The target is a DUF3077 domain-containing protein from Pseudomonas, or possibly one domain of it. Its site is almost entirely helical, with a hydrophobic patch among many charged side chains.

Target sequence: MLKITPAQPLPTVEDSLNHAVELLRCASATAYETGDHLHGTQRDLAFAVMHLIDLARGAVEKSLDRLEA

Starting antibody Fv: VH: QVQLVQSGAEVKKPGSSVKVSCKASGGDFSKHVFNWVRQAPGQGLEWMGGIIIIIDITNYAQKFQGRVTITADKSTSTAYMELSSLRSEDTAVYYCARPQHGRGPITYGMDVWGQGTTVTVSS VL: QSVLTQPPSASGTPGQRVTISCSGSSSKIRRASVNWYQQLPGTAPKLLIYDNNKRPSGVPDRFSGSKSGTSASLAISGLQSEDEADYYCAARYSKLSPGVFGGGIKLTVL

Predicted starting complex, target first:
Amino acid sequence: MLKITPAQPLPTVEDSLNHAVELLRCASATAYETGDHLHGTQRDLAFAVMHLIDLARGAVEKSLDRLEA
Amino acid sequence: QVQLVQSGAEVKKPGSSVKVSCKASGGDFSKHVFNWVRQAPGQGLEWMGGIIIIIDITNYAQKFQGRVTITADKSTSTAYMELSSLRSEDTAVYYCARPQHGRGPITYGMDVWGQGTTVTVSS
Amino acid sequence: QSVLTQPPSASGTPGQRVTISCSGSSSKIRRASVNWYQQLPGTAPKLLIYDNNKRPSGVPDRFSGSKSGTSASLAISGLQSEDEADYYCAARYSKLSPGVFGGGIKLTVL
């Protein structure tokens, strides 16, 4: 029998990872905006952080799609 | 307007190497990610690999791992792809391409493409 | 590496709506960004759709994209003779993830 649970069920592993993905999206956008206002080496470092965050987020999302297969 | 201008056509013998260049115009070279895609005659598009220029991180398609090297030179705004141990099956048009930064940092579509470089491998 | 499957060909007549599909063979593509490319003979590919359903500047709104958890679609309304081309889908999770192109589909305008 399918159990219908009221609002605020315990988070699944998938729920936690989806939350992490959203945090990584926000972090990436923050790094992009930071870098867009900088020059030289500081600009490069901000965009490097953005790229590393994007790689991490992509890896998590790819794994989530594979788990749902 | 951003343009990617690739080096000219090459004719190579089996067993040799080819290095294709892709010169970018329009500033901010180092913030971008460059991808290399090839297309054999009458065939589809095949991703070879790419580079995050700032941190010099590369990723290669498994098929090309060990034969392809992707590099960049910030001082000349030029990306490079070198393919070694060439075979006749490597005859193709080789494209460089990059995602445009539109709204937000997460667009993955490659909307800026070089004109292509024809590499012919024949004995 | 993931495989994207496209039918090898499709056709339509001018003015019709044509839908071209693309699907993952072994996993869902729910979280992937699907891009569509048009390639006219002898030219570099041109981006038609990015991030599943967005059009770059200069792409007419008769081109539209959509995605489900297992497949993606490109729709072309008001088909024109210049739409005769090869069309490729690609699904990516980041700018450096393995870029897997579908095998391509030749669209013929009758």

Computation supplies every structure here and every verdict on whether binding rises, falls or holds; nothing is measured. Binder residues are marked HC (heavy chain) or LC (light chain), and unmarked residues belong to the target. Numbering is sequential along each chain. Each trial modifies the current lead, initially the starting Fv, and is compared with it.

Q: Should I worry that LC S27D might wreck binding?

A: No, it is predicted to leave binding alone. In CDR-L1, the serine has no stable target contact and the aspartate only grazes Arg66 and Ala69, probably too peripheral for its charge to matter. The mutation is not kept.

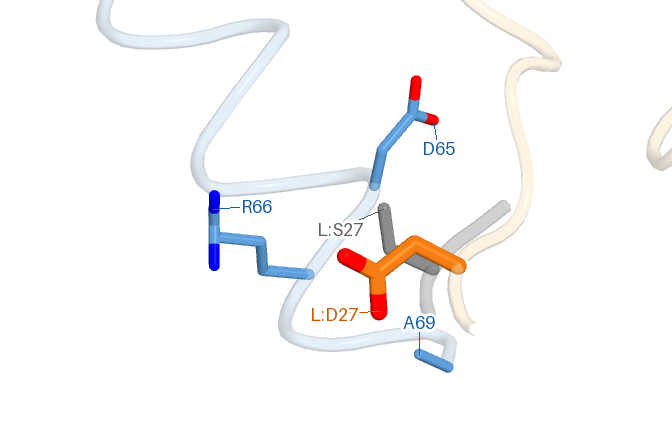
LC S27D is shown with the old side chain in gray, the new one in orange, and target Asp65, Arg66 and Ala69 in blue. Each close-up shows one of several predicted models, with close polar atoms joined by dashes; the text counts only contacts that most of the models share.

Q: Do HC K31N, G102E and I106N together improve recognition of the target?

A: Yes, predicted recognition improves. In CDR-H1, HC Lys31 lies against Phe47 and makes a backbone hydrogen bond to His51, but sits near the similarly positive Arg43. Asparagine removes that charge, though it holds no steady contact in this model.

In CDR-H3, position 102 trades a faint touch on Tyr32 for faint touches on Met50 and His51. HC Ile106 only skims Arg25, Asp54 and Arg57, whereas asparagine hydrogen-bonds to Arg25. Less repulsion and a better polar match may both help, but their effects cannot be separated. All three mutations enter the current lead.

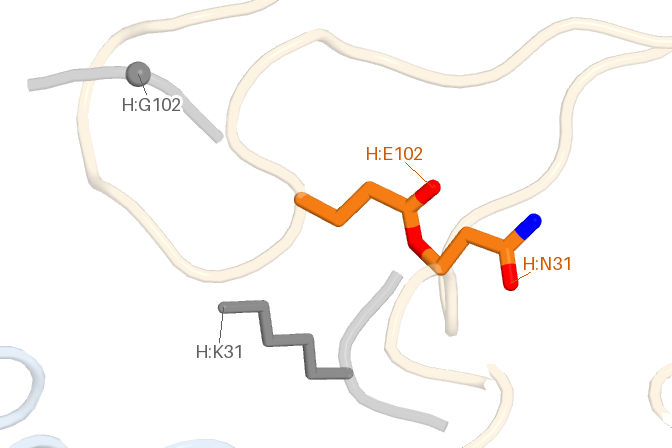
HC K31N and G102E are shown with the old binder laid onto the new pose and no target residue near enough to draw.

Q: In which direction do HC I57W and G104F shift affinity?

A: Neither; predicted affinity is about the same. The CDR-H2 tryptophan rests on Leu55, as isoleucine does. The CDR-H3 phenylalanine lies against Arg25, where glycine only brushes Tyr32. Meanwhile, LC Leu96 loses its contact with Leu55, so the extra bulk may just redistribute packing. Neither mutation is kept.

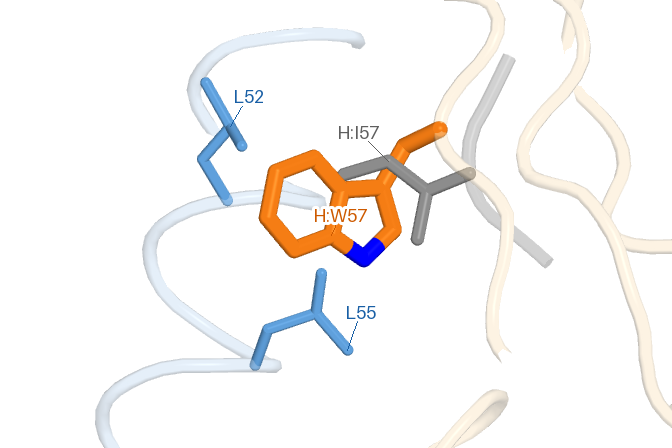
HC I57W is shown with target Leu52 and Leu55.

Q: Would HC I55L count as an affinity-maturing mutation?

A: Yes, it is predicted to mature affinity. Both side chains sit against Ala48 and Leu52 from CDR-H2, while HC His101 gains packing against Phe47. Leucine's different branching may seat the heavy chain better on this hydrophobic patch. It joins the current lead.

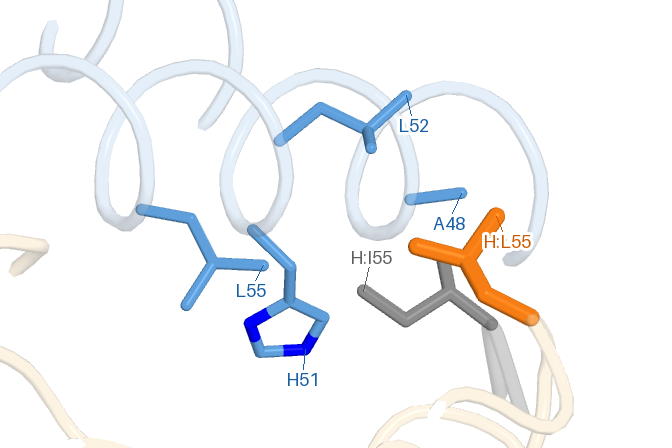
HC I55L is shown with target Ala48, His51, Leu52 and Leu55.

Q: Is there reason to fear that LC R31K will harm binding?

A: No, modelled binding holds. In CDR-L1, arginine forms salt bridges with Glu14, Asp65 and Glu68. Lysine loses these and the packing against Leu64, but still meets Glu61 and Asp65 and hydrogen-bonds to Asn18. HC Glu102 also gains a backbone hydrogen bond to Tyr32. The gains may offset the losses, and arginine stays.

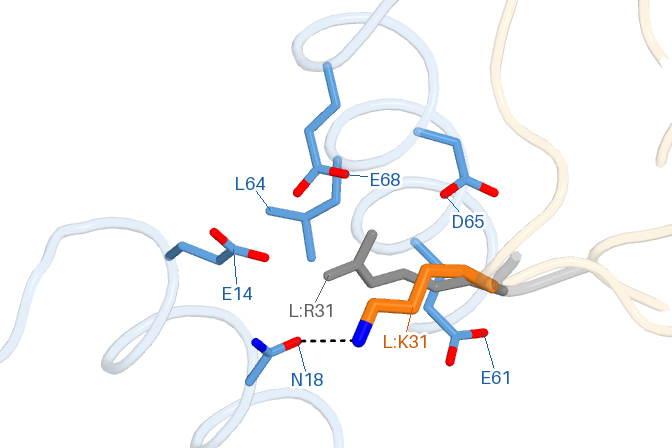
LC R31K is shown with target Glu14, Asn18, Glu61, Asp65 and Glu68.

Q: Do HC D28G, HC Y108E and LC Y93L confer better recognition?

A: No; predicted recognition is essentially unaffected. HC Asp28's salt bridge to Arg43 and HC Tyr108's hydrogen bond to Arg57 disappear. In CDR-L3, LC Tyr93 contacts Arg57, Gly58, Glu61, Lys62 and Asp65, while leucine reaches only Lys62. Among other shifts, LC Arg31 trades Glu14 for bonds to Asn18 and Glu61, but the contacts do not fully explain this tolerance. The current lead stands.

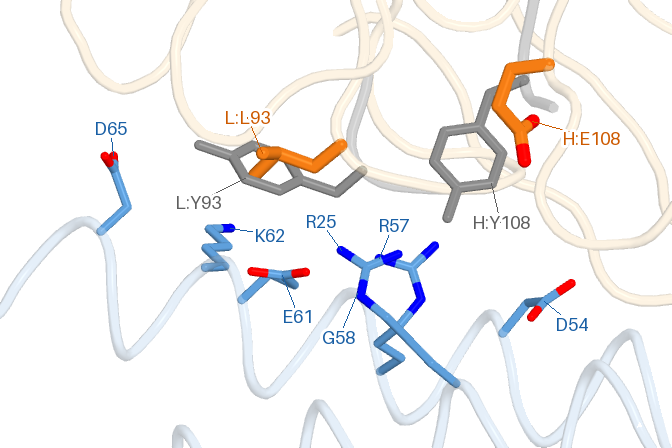
LC Y93L and HC Y108E are shown with target Arg25, Arg57, Glu61, Lys62 and Asp65.

Q: Which way do HC V33N and LC R31H move affinity?

A: Downward; affinity is expected to drop. HC Val33 lightly touches His51, and asparagine finds no stable partner. The LC histidine retains arginine's packing and hydrogen-bonds to Asn18 and Asp65, but loses the salt bridges. Lysine loses those too without penalty, so histidine's largely neutral character, the HC mutation or both may be responsible. Both are dropped.

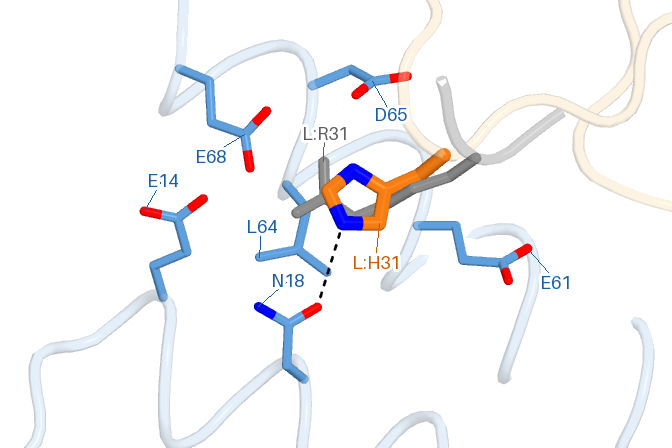
LC R31H is shown with target Glu14, Asn18, Asp65 and Glu68.

Q: Would HC N31D with LC Y93R mature affinity?

A: No, the pair erodes predicted affinity. In the current lead, HC Asn31 lies against Phe47 with a backbone hydrogen bond to His51. Aspartate loses that bond and pairs with Arg43, but approaches the negative Asp44. LC Arg93 forms salt bridges with Glu61 and Asp65 yet covers less of the helix than tyrosine, and LC Arg31 loses contacts. The new charge pairs may cost more than they return, and neither mutation is kept.

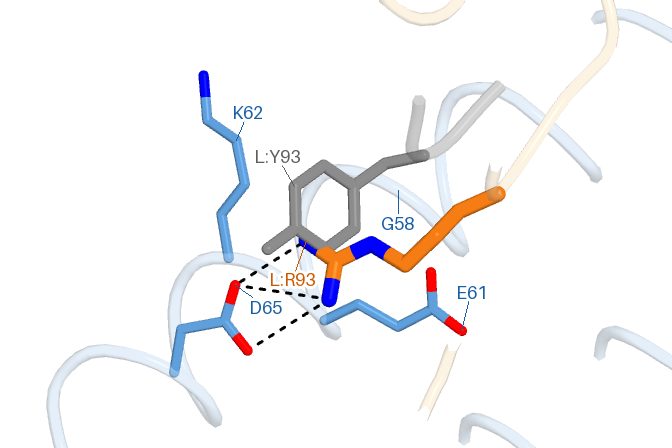
LC Y93R is shown with target Gly58, Glu61, Lys62 and Asp65.

Q: Should I be concerned that LC S94R could spoil binding?

A: No, computed binding stays about level. The CDR-L3 serine skims Asp54, Leu55 and Arg57, while arginine lies along Gly58 and Lys62 and pairs with Asp65. LC Lys95 gains contacts too, but links to Ala48, Arg25 and Glu14 are lost elsewhere, suggesting an even trade. Serine stays.

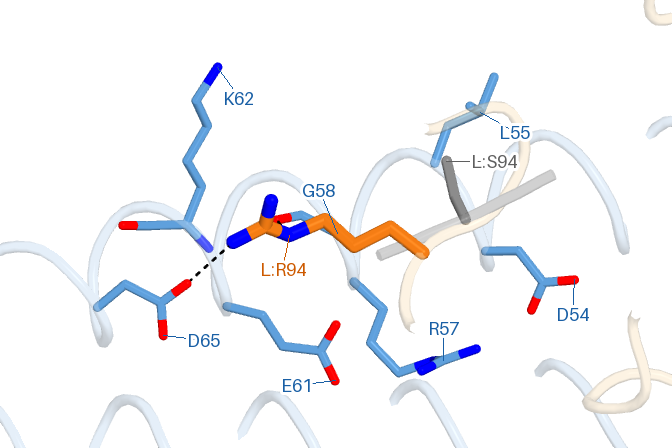
LC S94R is shown with target Asp54, Leu55, Gly58, Lys62 and Asp65.

Q: Do HC N31H and LC R30S improve recognition?

A: No, predicted recognition worsens. Histidine preserves asparagine's contacts with Phe47 and His51, although HC His101 loses Phe47. In CDR-L1, serine replaces arginine's salt bridges to Glu14 and Glu68 with a hydrogen bond to Asp65. Lost charge pairing or lost packing could explain the decline. The pair is discarded.

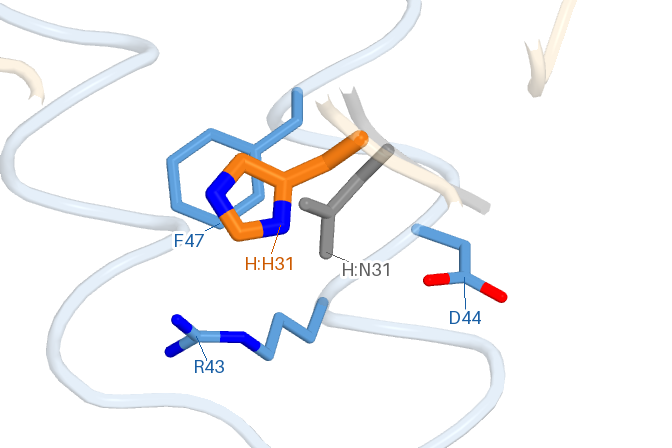
HC N31H is shown with target Arg43, Asp44 and Phe47.

Q: In which direction does LC S27T shift affinity?

A: Neither; affinity is expected to stay about the same. Serine just reaches Ala69, and threonine makes no lasting contact, again suggesting a peripheral position. The current lead is unchanged.

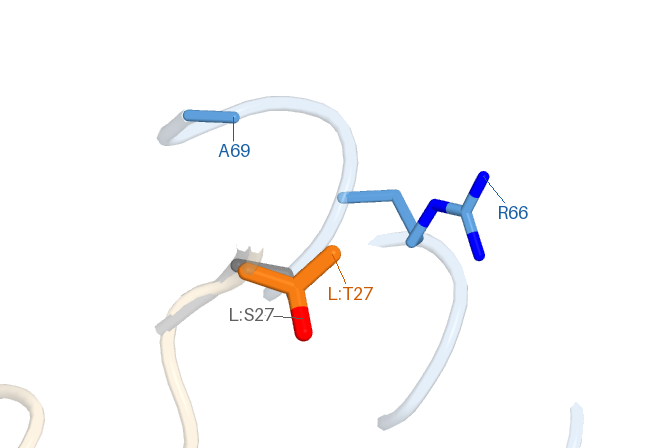
LC S27T is shown with target Arg66 and Ala69.

Q: Is HC G104D an affinity-maturing mutation?

A: No, predicted affinity stays flat. Neither glycine nor aspartate steadily engages the target. Gains elsewhere, including a salt bridge from LC Lys95 to Asp54, may balance the loss of HC Asn106's bond to Arg25. Glycine stays.

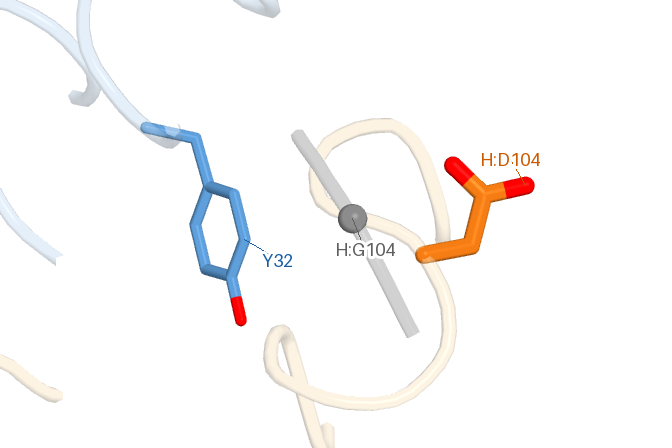
HC G104D is shown with target Tyr32.

Q: Should I worry about combining HC H101Q and LC S94D?

A: No, the pair is predicted to enhance binding. The CDR-H3 glutamine keeps histidine's contact with Phe47, adds Met50 and hydrogen-bonds to His51. Its flexible, amide-tipped side chain seems suited to this partly polar patch. LC Asp94 settles against Leu55, which serine only brushes. Neither mutation is tested alone, and both enter the current lead.

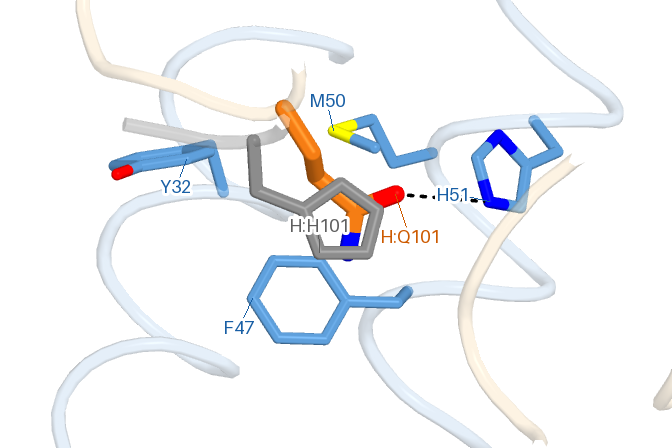
HC H101Q is shown with target Tyr32, Phe47, Met50 and His51.

Q: Do HC I57M and LC I29L confer improved recognition?

A: No, modelled recognition declines. Methionine rests on Leu55, where isoleucine only grazes Leu52 and Leu55, and the CDR-L1 leucine loses a faint touch on Asp65. Elsewhere, HC Asn31 loses packing against Asp44, HC Gln101 loses Phe47, and HC Arg103 loses its backbone hydrogen bond to Tyr32. This suggests a wider disturbance of the fit, and neither mutation is kept.

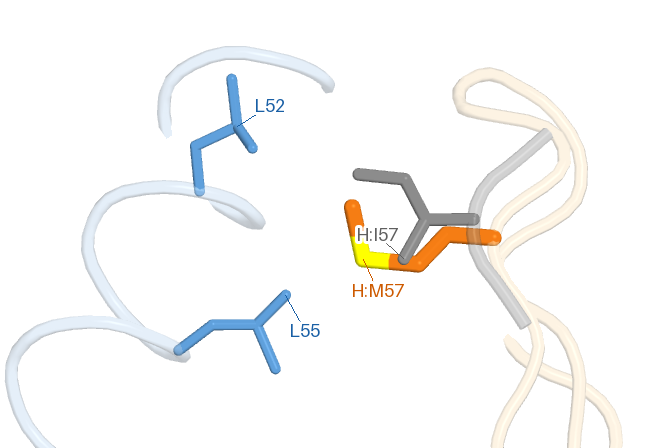
HC I57M is shown with target Leu52 and Leu55.

Q: Which way does HC E102S move affinity?

A: Downward; predicted affinity falls. Glutamate and serine both make only glancing contact with Tyr32, so the contacts do not explain the result. Glutamate stays.

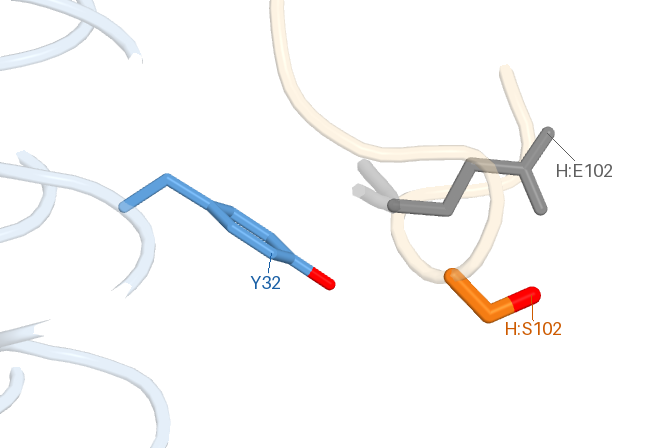
HC E102S is shown with target Tyr32.

The best design overall carries HC K31N, I55L, H101Q, G102E and I106N, plus LC S94D. It is predicted to be far better than the start, and its interface is modelled with confidence.

Final sequences: VH: QVQLVQSGAEVKKPGSSVKVSCKASGGDFSNHVFNWVRQAPGQGLEWMGGIIIILDITNYAQKFQGRVTITADKSTSTAYMELSSLRSEDTAVYYCARPQQERGPNTYGMDVWGQGTTVTVSS VL: QSVLTQPPSASGTPGQRVTISCSGSSSKIRRASVNWYQQLPGTAPKLLIYDNNKRPSGVPDRFSGSKSGTSASLAISGLQSEDEADYYCAARYDKLSPGVFGGGIKLTVL

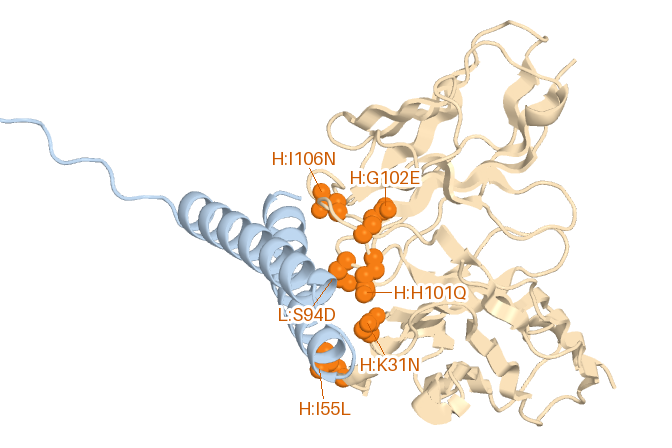
The final complex is shown with the target in pale blue, the binder in pale orange and side chains that differ from the start as orange spheres.

On this target, the predictions favor aliphatic side chains over Ala48, His51, Leu52 and Leu55, supplied by HC Val33, Ile52, Ile54 and Leu55 together with LC Leu96. They favor neutral amides at HC 31 between Arg43 and Asp44, at HC 101 by Phe47, Met50 and His51, and at HC 106 by Arg25. Those amides, like LC Asp94, are supported only as parts of combined mutations.

Complementary charges complete the modelled interface. LC Arg30 and LC Arg31 face the acidic cluster of Glu14, Asp65 and Glu68, with lysine tolerated at LC 31, while HC Arg103 pairs with Glu33 and Asp36. LC Tyr93 covers a broad stretch of helix, although leucine is tolerated there in one combination.

The predictions argue against replacing HC Glu102 with serine. More tentatively, since the evidence comes from combined mutations, they disfavor removing positive charge at LC 30 or 31, placing a charge at HC 31 or arginine at LC 93, and pairing HC I57M with LC I29L. Extra bulk or a new salt bridge often brings no predicted benefit when contacts elsewhere give way.